# Recognition of the UPF0235 protein Enr8_19100 by a nanobody

Target, Enr8_19100 from Planctomycetia: MIDLQPHDHGVLLPVRALPGAKKNELRGEQEGALKVSVTAAPEDGKANKAIVQLLSKQLKLRKSQLEIVSGLTSRQKKVLVARIEMDELREKIAAALQTG

Starting nanobody: QVQLVESGGGLVQAGGSLRLSCAASGFISDKAWFHWYRQAPGKEREWVAAISRSTGKTHYADSVKGRFTISRDNAKNTVYLQMNSLKPEDTAVYYCNVLIILRNGLVEEYWGQGTQVTVSA

The predicted pose of the binder on its target:
């Protein structure tokens, strides 16, 4: 289960980043975090930008709703998802992972 | 630096009640959220409840809605979890957590050491 946390402006989404991967994709959950692989290199914020873009696309959110607020240089990050409720974000994550 | 100390855990029969406390030391800005989590043996940690320090807005996991109540006393920097109608599946170590929103928009997170709750059939 992903450990979503409420925030004054939305919901915090814990992310475990896998930079330098073969594909940009959501990789399921691990230890309460959403696993996110991106092809971008880890340095100089490239992976962070790619992570935000992938989350926007896969969760059907606007990029303006998304901001990394913890772990800017760590694989363990927290992403603020603005203007959303916890139940709605859980549903979007479940849908994105179940495409199956 | 913030430190969190939980207390109030123990052994209780099913149907009983317990009240957990989480005392925070150190400075906590108004822009903070307190959480309770729990972890049963052999299971993943599970979020239980949250309360905003500034507004008192609360959130609950579906498994505890109607039975558990989170509350706060900002003057004492203390958060409580009133647990009623306890069931054996509520048996776990309960952890307090605070998430502090900094002026630059980044967040910091602190955890307590946990308090054991055991609910006997």
């Amino acid at each position: 289960m992903i450990d979503l946390q409420p925030h004054d402006h939305g919901v915090l989404l814990p992310v475990r980043a896998l930079p330098g991967a073969k594909k940009n994709e959501l990789r399921g959950e691990q230890e309460g975090a959403l696993k996110v692989s991106v092809t971008a290199a880890p340095e100089d914020g490239k992976a962070n930008k790619a992570i935000v873009q992938l989350l926007s696309k896969q969760l059907k959110l606007r990029k303006s709703q998304l901001e990394i607020v913890s772990g800017l240089t760590s694989r363990q990050k927290k992403v603020l998802v603005a203007r959303i409720e916890m139940d709605e974000l859980r549903e979007k994550i479940a849908a994105a992972l179940q495409t199956g | 630096q913030v430190q969190l100390v939980e207390s109030g855990g123990g052994l209780v029969q099913a149907g009983g009640s317990l009240r957990l406390s989480c005392a925070a030391s150190g400075f906590i800005s108004d822009k903070a959220w307190f959480h309770w989590y729990r972890q049963a043996p052999g299971k993943e940690r599970e979020w239980v409840a949250a309360i905003s320090r500034s507004t008192g807005k609360t959130h609950y996991a579906d498994s505890v809605k109607g039975r558990f109540t989170i509350s706060r006393d900002n003057a004492k920097n203390t958060v409580y979890l009133q647990m009623n109608s306890l069931k054996p599946e509520d048996t776990a170590v309960y952890y307090c957590n605070v998430l502090i929103i900094l002026r630059n928009g980044l967040v910091e997170e602190y955890w307590g050491q946990g308090t054991q709750v055991t609910v006997s059939a």

The site comprised the target's N-terminal loop (Met1 and Asp3 to Asp8), strand residues Leu12, Val69, Ser70 and Lys78, and loop residue Leu72. Nanobody residues Trp33, His35, Ala50 and His59 gathered around target Pro6, while framework Arg45 paired with target Asp3. CDR3 reached the strands, where its Glu109 formed a salt bridge with target Lys78.

Numbering is sequential along each chain and follows no antibody scheme. All structures and binding effects were computed, not measured. Each design was made from, and compared with, the best so far, called the reference.

## 1. K31N

K31N was probably a far worse binder, by prediction. Lys31 in CDR1 had only grazed target Asp8, and the variant could not be placed reliably. So slight a contact does not explain the loss.

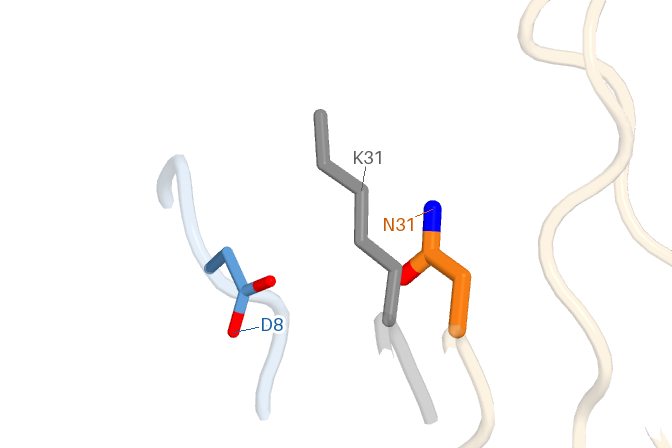
K31N beside target Asp8, with the old side chain gray, the new one orange and the target blue. Only one of the repeated predictions is pictured each time, with dashes for its possible hydrogen bonds; only those that persist from model to model count as bonds in the text.

## 2. D30S

The D30S variant was predicted to bind about as tightly as the reference and was not retained. Neither side chain at this CDR1 position made lasting contact with the target.

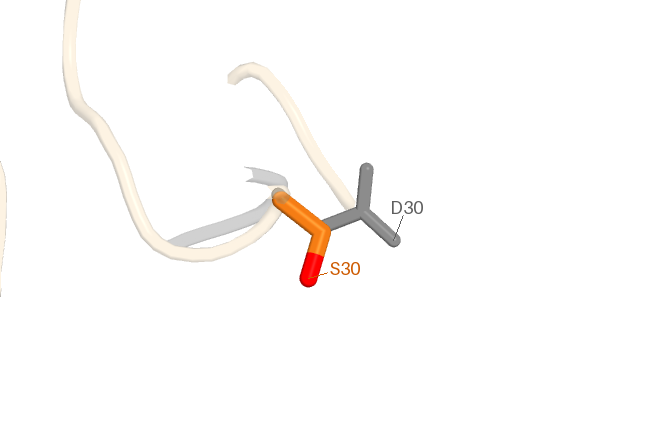
D30S, with no target residue near enough to draw.

## 3. V107T

For the binder carrying V107T, predicted association was disfavored relative to the reference. Both residues packed against target Val69 and shared a backbone hydrogen bond with it. Threonine replaces a methyl with a hydroxyl, which may be costly to bury against a hydrophobic partner.

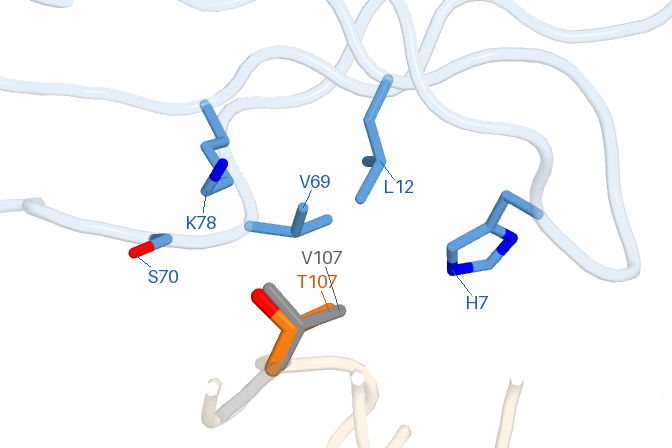
V107T near target Leu12, Val69 and Lys78.

## 4. H35N+L99N+L106Y

H35N+L99N+L106Y was predicted to be a better binder and became the reference. In CDR1, Asn35 largely gave up histidine's packing against target Gln5 and Pro6. In CDR3, Leu99 had rested against target Leu12 and Lys78; Asn99 kept the former contact and hydrogen-bonded to target Gln5. Tyr106 preserved leucine's contact with target Val69 and extended to Leu72.

Elsewhere, binder Asn97 gained a hydrogen bond to target Gln5, and binder Val107 reached target Leu12. Better polar pairing and broader packing may both have helped, but no substitution was tested alone.

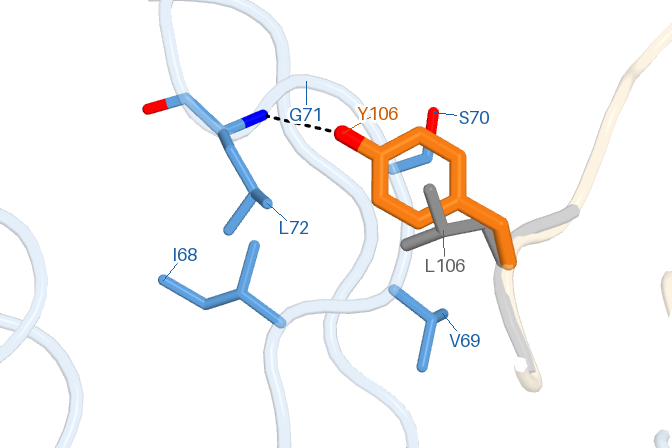
L106Y beside target Val69 and Leu72.

## 5. A50K

The A50K complex was predicted to be far less tight than the reference, with no dependable binding geometry. Ala50 in CDR2 had sat against target Pro6, where a long, charged side chain probably lacked room.

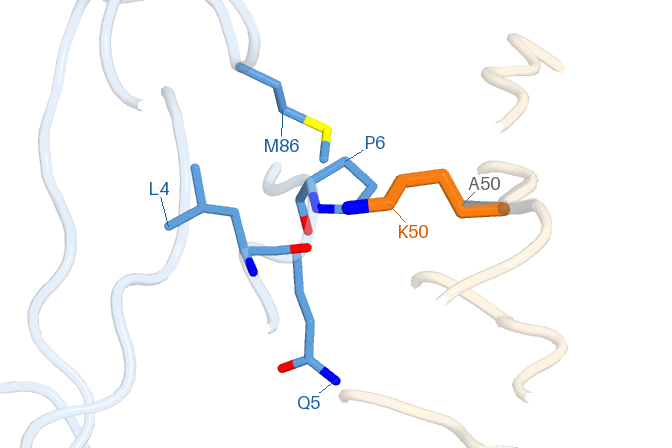
A50K laid onto the earlier design's pose, near target Gln5, Pro6 and Met86.

## 6. K31R+I101H+Y106V

With K31R+I101H+Y106V, modelled association was strongly disfavored. Binder Arg31 lost lysine's glancing contact with target Asp8, while His101 lay against target His7 as isoleucine had. Binder Val106 merely brushed target Val69, where tyrosine had covered both Val69 and Leu72. That lost packing plausibly contributed, although the effects cannot be separated.

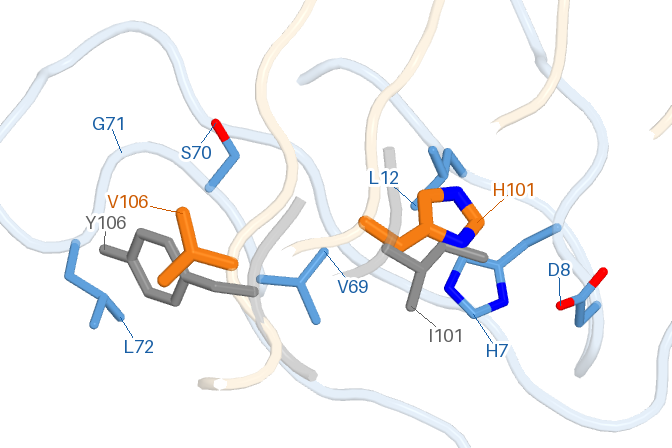
Y106V and I101H near target His7, Val69 and Leu72.

## 7. N99V+Y106L+E109D

N99V+Y106L+E109D was probably a neutral change, as computed, and the reference stood. Binder Val99 exchanged a hydrogen bond to target Gln5 for packing and still touched Leu12. Binder Leu106 covered target Val69 and Leu72 as tyrosine had, and Asp109 preserved glutamate's bonds to target Gln5 and Lys78. The largely conserved contacts fit the outcome.

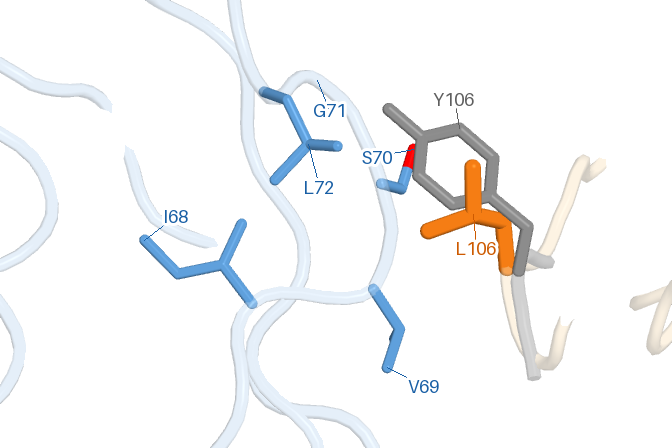
Y106L beside target Val69 and Leu72.

## 8. K31P

The K31P variant was expected to bind less tightly than the reference. Proline, like lysine, only skimmed target Asp8, but binder Glu44 lost its hydrogen bond to the target's Met1 backbone, and Glu109 its packing against target Lys78. Proline may have constrained CDR1, though the local contacts offer no explanation.

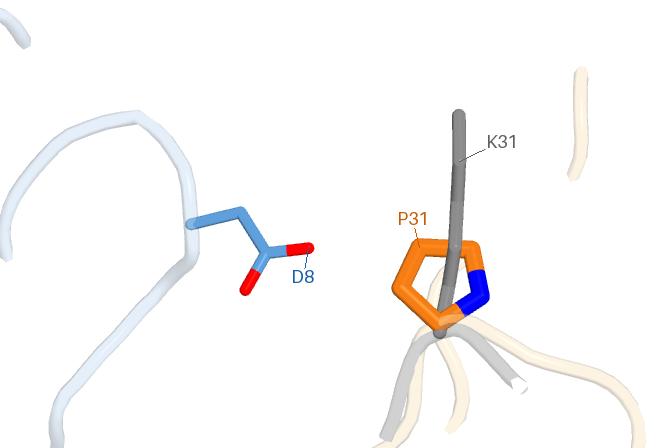
K31P beside target Asp8.

## 9. N99R

For the binder carrying N99R, predicted association was heavily disfavored. Arginine kept the hydrogen bond to target Gln5 but left Leu12 and brought a positive charge near Lys78, suggesting repulsion. Binder Tyr37 gained a hydrogen bond to target Asp3, but binder Glu44, Arg45 and Asn97 lost their bonds to target Met1, Asp3 and Gln5, respectively.

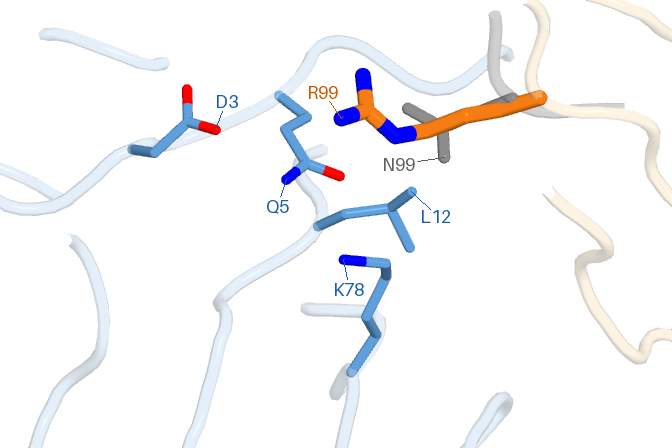
N99R among target Asp3, Gln5, Leu12 and Lys78.

## 10. N35Q+A50M+N99M

N35Q+A50M+N99M was modelled as a much worse binder. Its Gln35 turned a marginal contact into a hydrogen bond with target Gln5, and Met50 packed against target Gln5 as well as Pro6. Met99 stayed on target Leu12 but lost the bond to Gln5.

The nanobody shifted, perhaps crowded by three larger side chains. Its Lys31 and Gly105 gained polar contacts with target Asp8 and His7, but its Trp33 lost both those partners, and its Glu44 released target Met1.

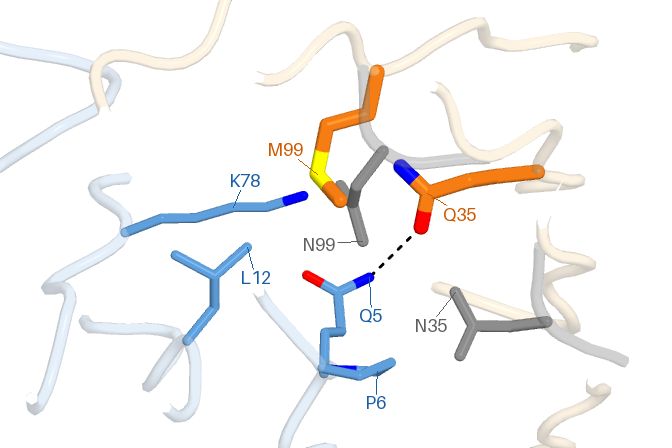
N99M and N35Q near target Gln5, Pro6 and Leu12.

## 11. N97D

The N97D complex was predicted to be tighter than the reference and replaced it. Both side chains at this CDR3 position hydrogen-bonded to target Gln5, so no new contact explains the gain. A carboxylate may simply accept a stronger hydrogen bond from the glutamine amide.

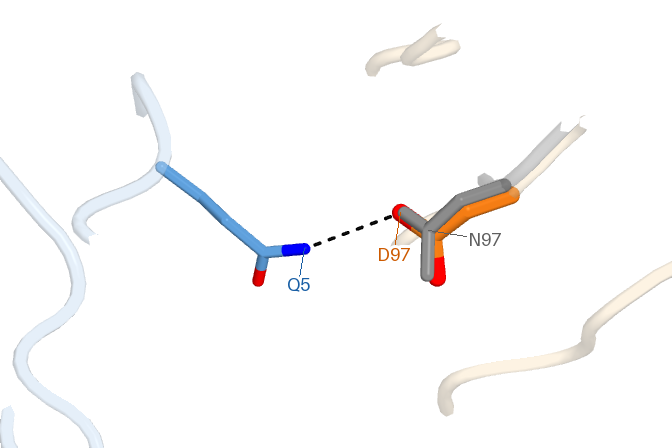
N97D beside target Gln5.

## 12. W33Y

With W33Y, computed association was disfavored relative to the reference. Tyrosine still packed against target Pro6 and His7, but touched Asp8 without tryptophan's hydrogen bond. Binder Ser52 and Ser54 bonded to that aspartate instead, and binder Lys57 paired with target Glu85. These gains apparently failed to offset the missing indole, lost packing against target Asp3 and Lys78, and a broken bond to target Met1.

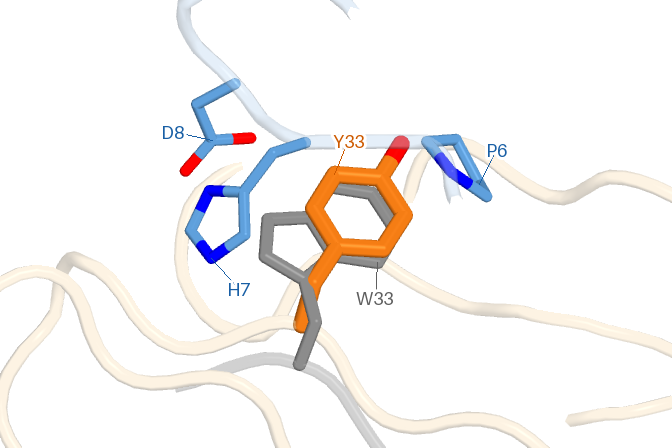
W33Y beside target Pro6, His7 and Asp8.

## 13. D97Q+V107I+E109Y

D97Q+V107I+E109Y was probably a far worse binder, by prediction, and had no reliable placement. Binder Asp97 and Glu109 had both bonded to target Gln5, the latter also to Lys78, while Val107 had fitted against target Leu12 and Val69. Removing both carboxylates is a plausible cause, as is the added bulk.

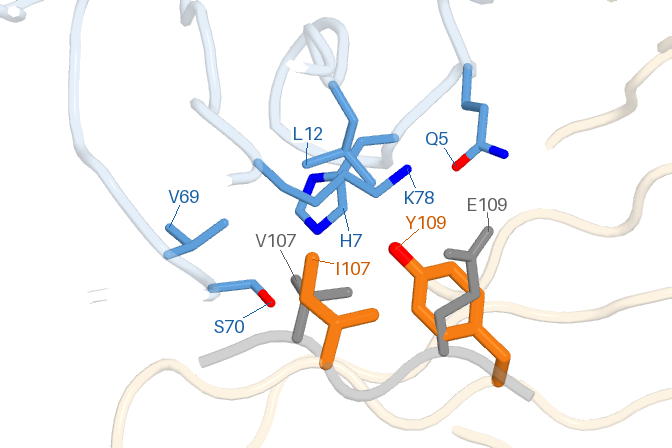
V107I and E109Y near target Gln5, Val69 and Lys78.

## 14. Y106D

The Y106D variant was predicted to bind less tightly than the reference. Tyrosine had lain against target Leu72, whereas aspartate scarcely reached target Val69. A short, charged side chain appears poorly matched to this hydrophobic patch.

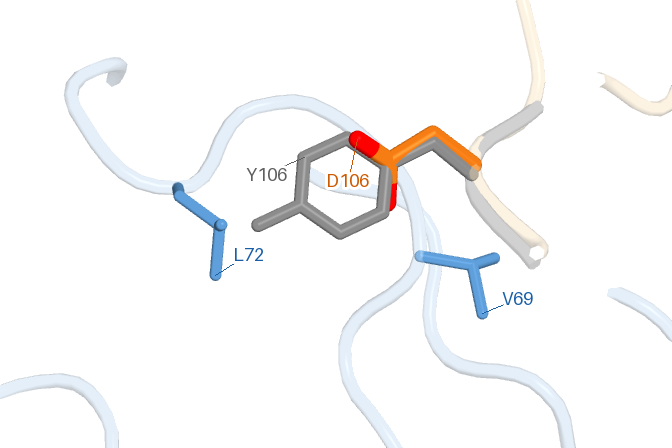
Y106D beside target Val69 and Leu72.

## 15. N99K

For the binder carrying N99K, predicted association was strongly disfavored, and the binding geometry was uncertain. Asparagine had bonded to target Gln5 and packed against Leu12. As with arginine, a long cation probably sat badly near target Lys78.

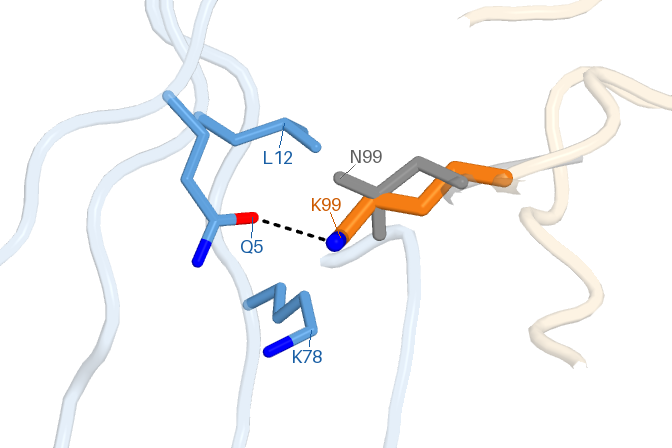
N99K near target Gln5, Leu12 and Lys78.

## 16. S52L+D97V+N99S

S52L+D97V+N99S was computed to be a much worse binder, with no trustworthy orientation. Ser52 in CDR2 had only brushed target Asp8, but binder Asp97 and Asn99 had each bonded to target Gln5. Valine's side chain cannot make that bond and serine's may fall short, though no single cause was isolated.

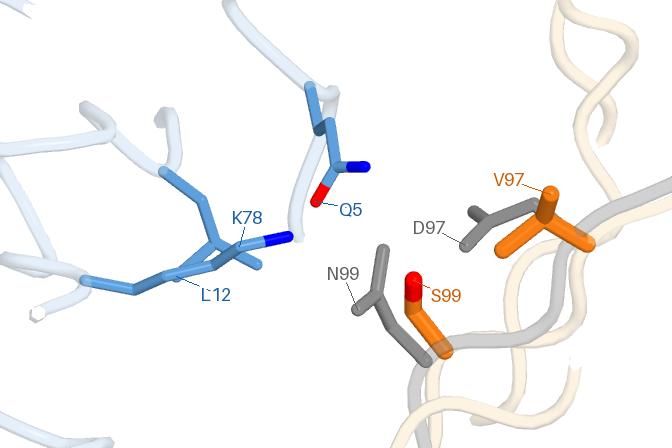
N99S and D97V near target Gln5, Leu12 and Lys78.

## 17. W33I+I101N+G105Y

The W33I+I101N+G105Y complex was predicted to be far weaker than the reference and could not be modelled with confidence. Binder Trp33 had engaged target Pro6, His7 and Asp8, Ile101 had packed against target His7, and Gly105 had grazed target Val69. Reduced cover of the target loop, the loss of a flexible glycine, or both may have been responsible.

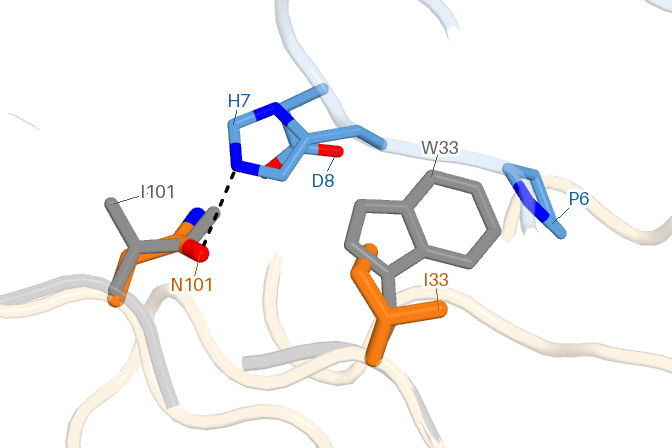
W33I and I101N near target Pro6, His7 and Asp8.

## The final design and the target's preferences

Design 11 was the best overall, carrying H35N+N97D+L99N+L106Y. It was predicted to bind far better than the starting nanobody, with moderate confidence in the modelled interface.

Final nanobody: QVQLVESGGGLVQAGGSLRLSCAASGFISDKAWFNWYRQAPGKEREWVAAISRSTGKTHYADSVKGRFTISRDNAKNTVYLQMNSLKPEDTAVYYCDVNIILRNGYVEEYWGQGTQVTVSA

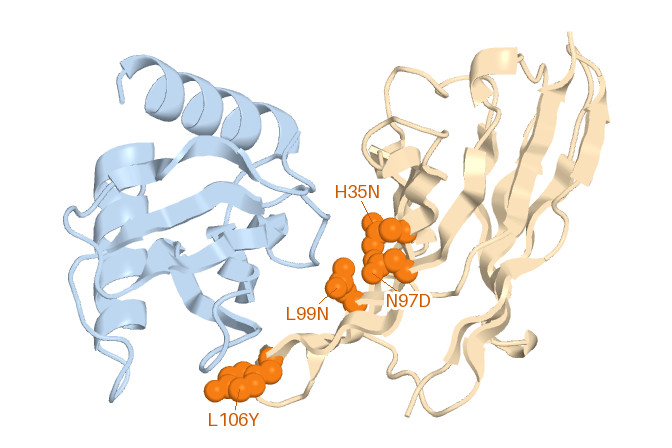
The final complex, with the target pale blue, the binder pale orange and the substituted side chains as orange spheres.

The predictions favor surrounding target Gln5 with hydrogen-bonding partners: binder Tyr37, Asp97, Asn99 and Glu109. They favor tryptophan at binder position 33 across target Pro6 to Asp8, and a small residue at 50. Along the target's Leu12, Val69 and Leu72, they favor valine at binder position 107 and a sizable hydrophobic side chain, tyrosine or leucine, at 106. Binder Arg45 and an acid at 109 complement target Asp3 and Lys78.

The predictions disfavor long cations at binder position 99, where the compact asparagine and valine were accommodated, as well as lysine at 50, aspartate at 106 and threonine at 107. They also favor keeping binder Lys31, although its sparse contacts do not reveal why.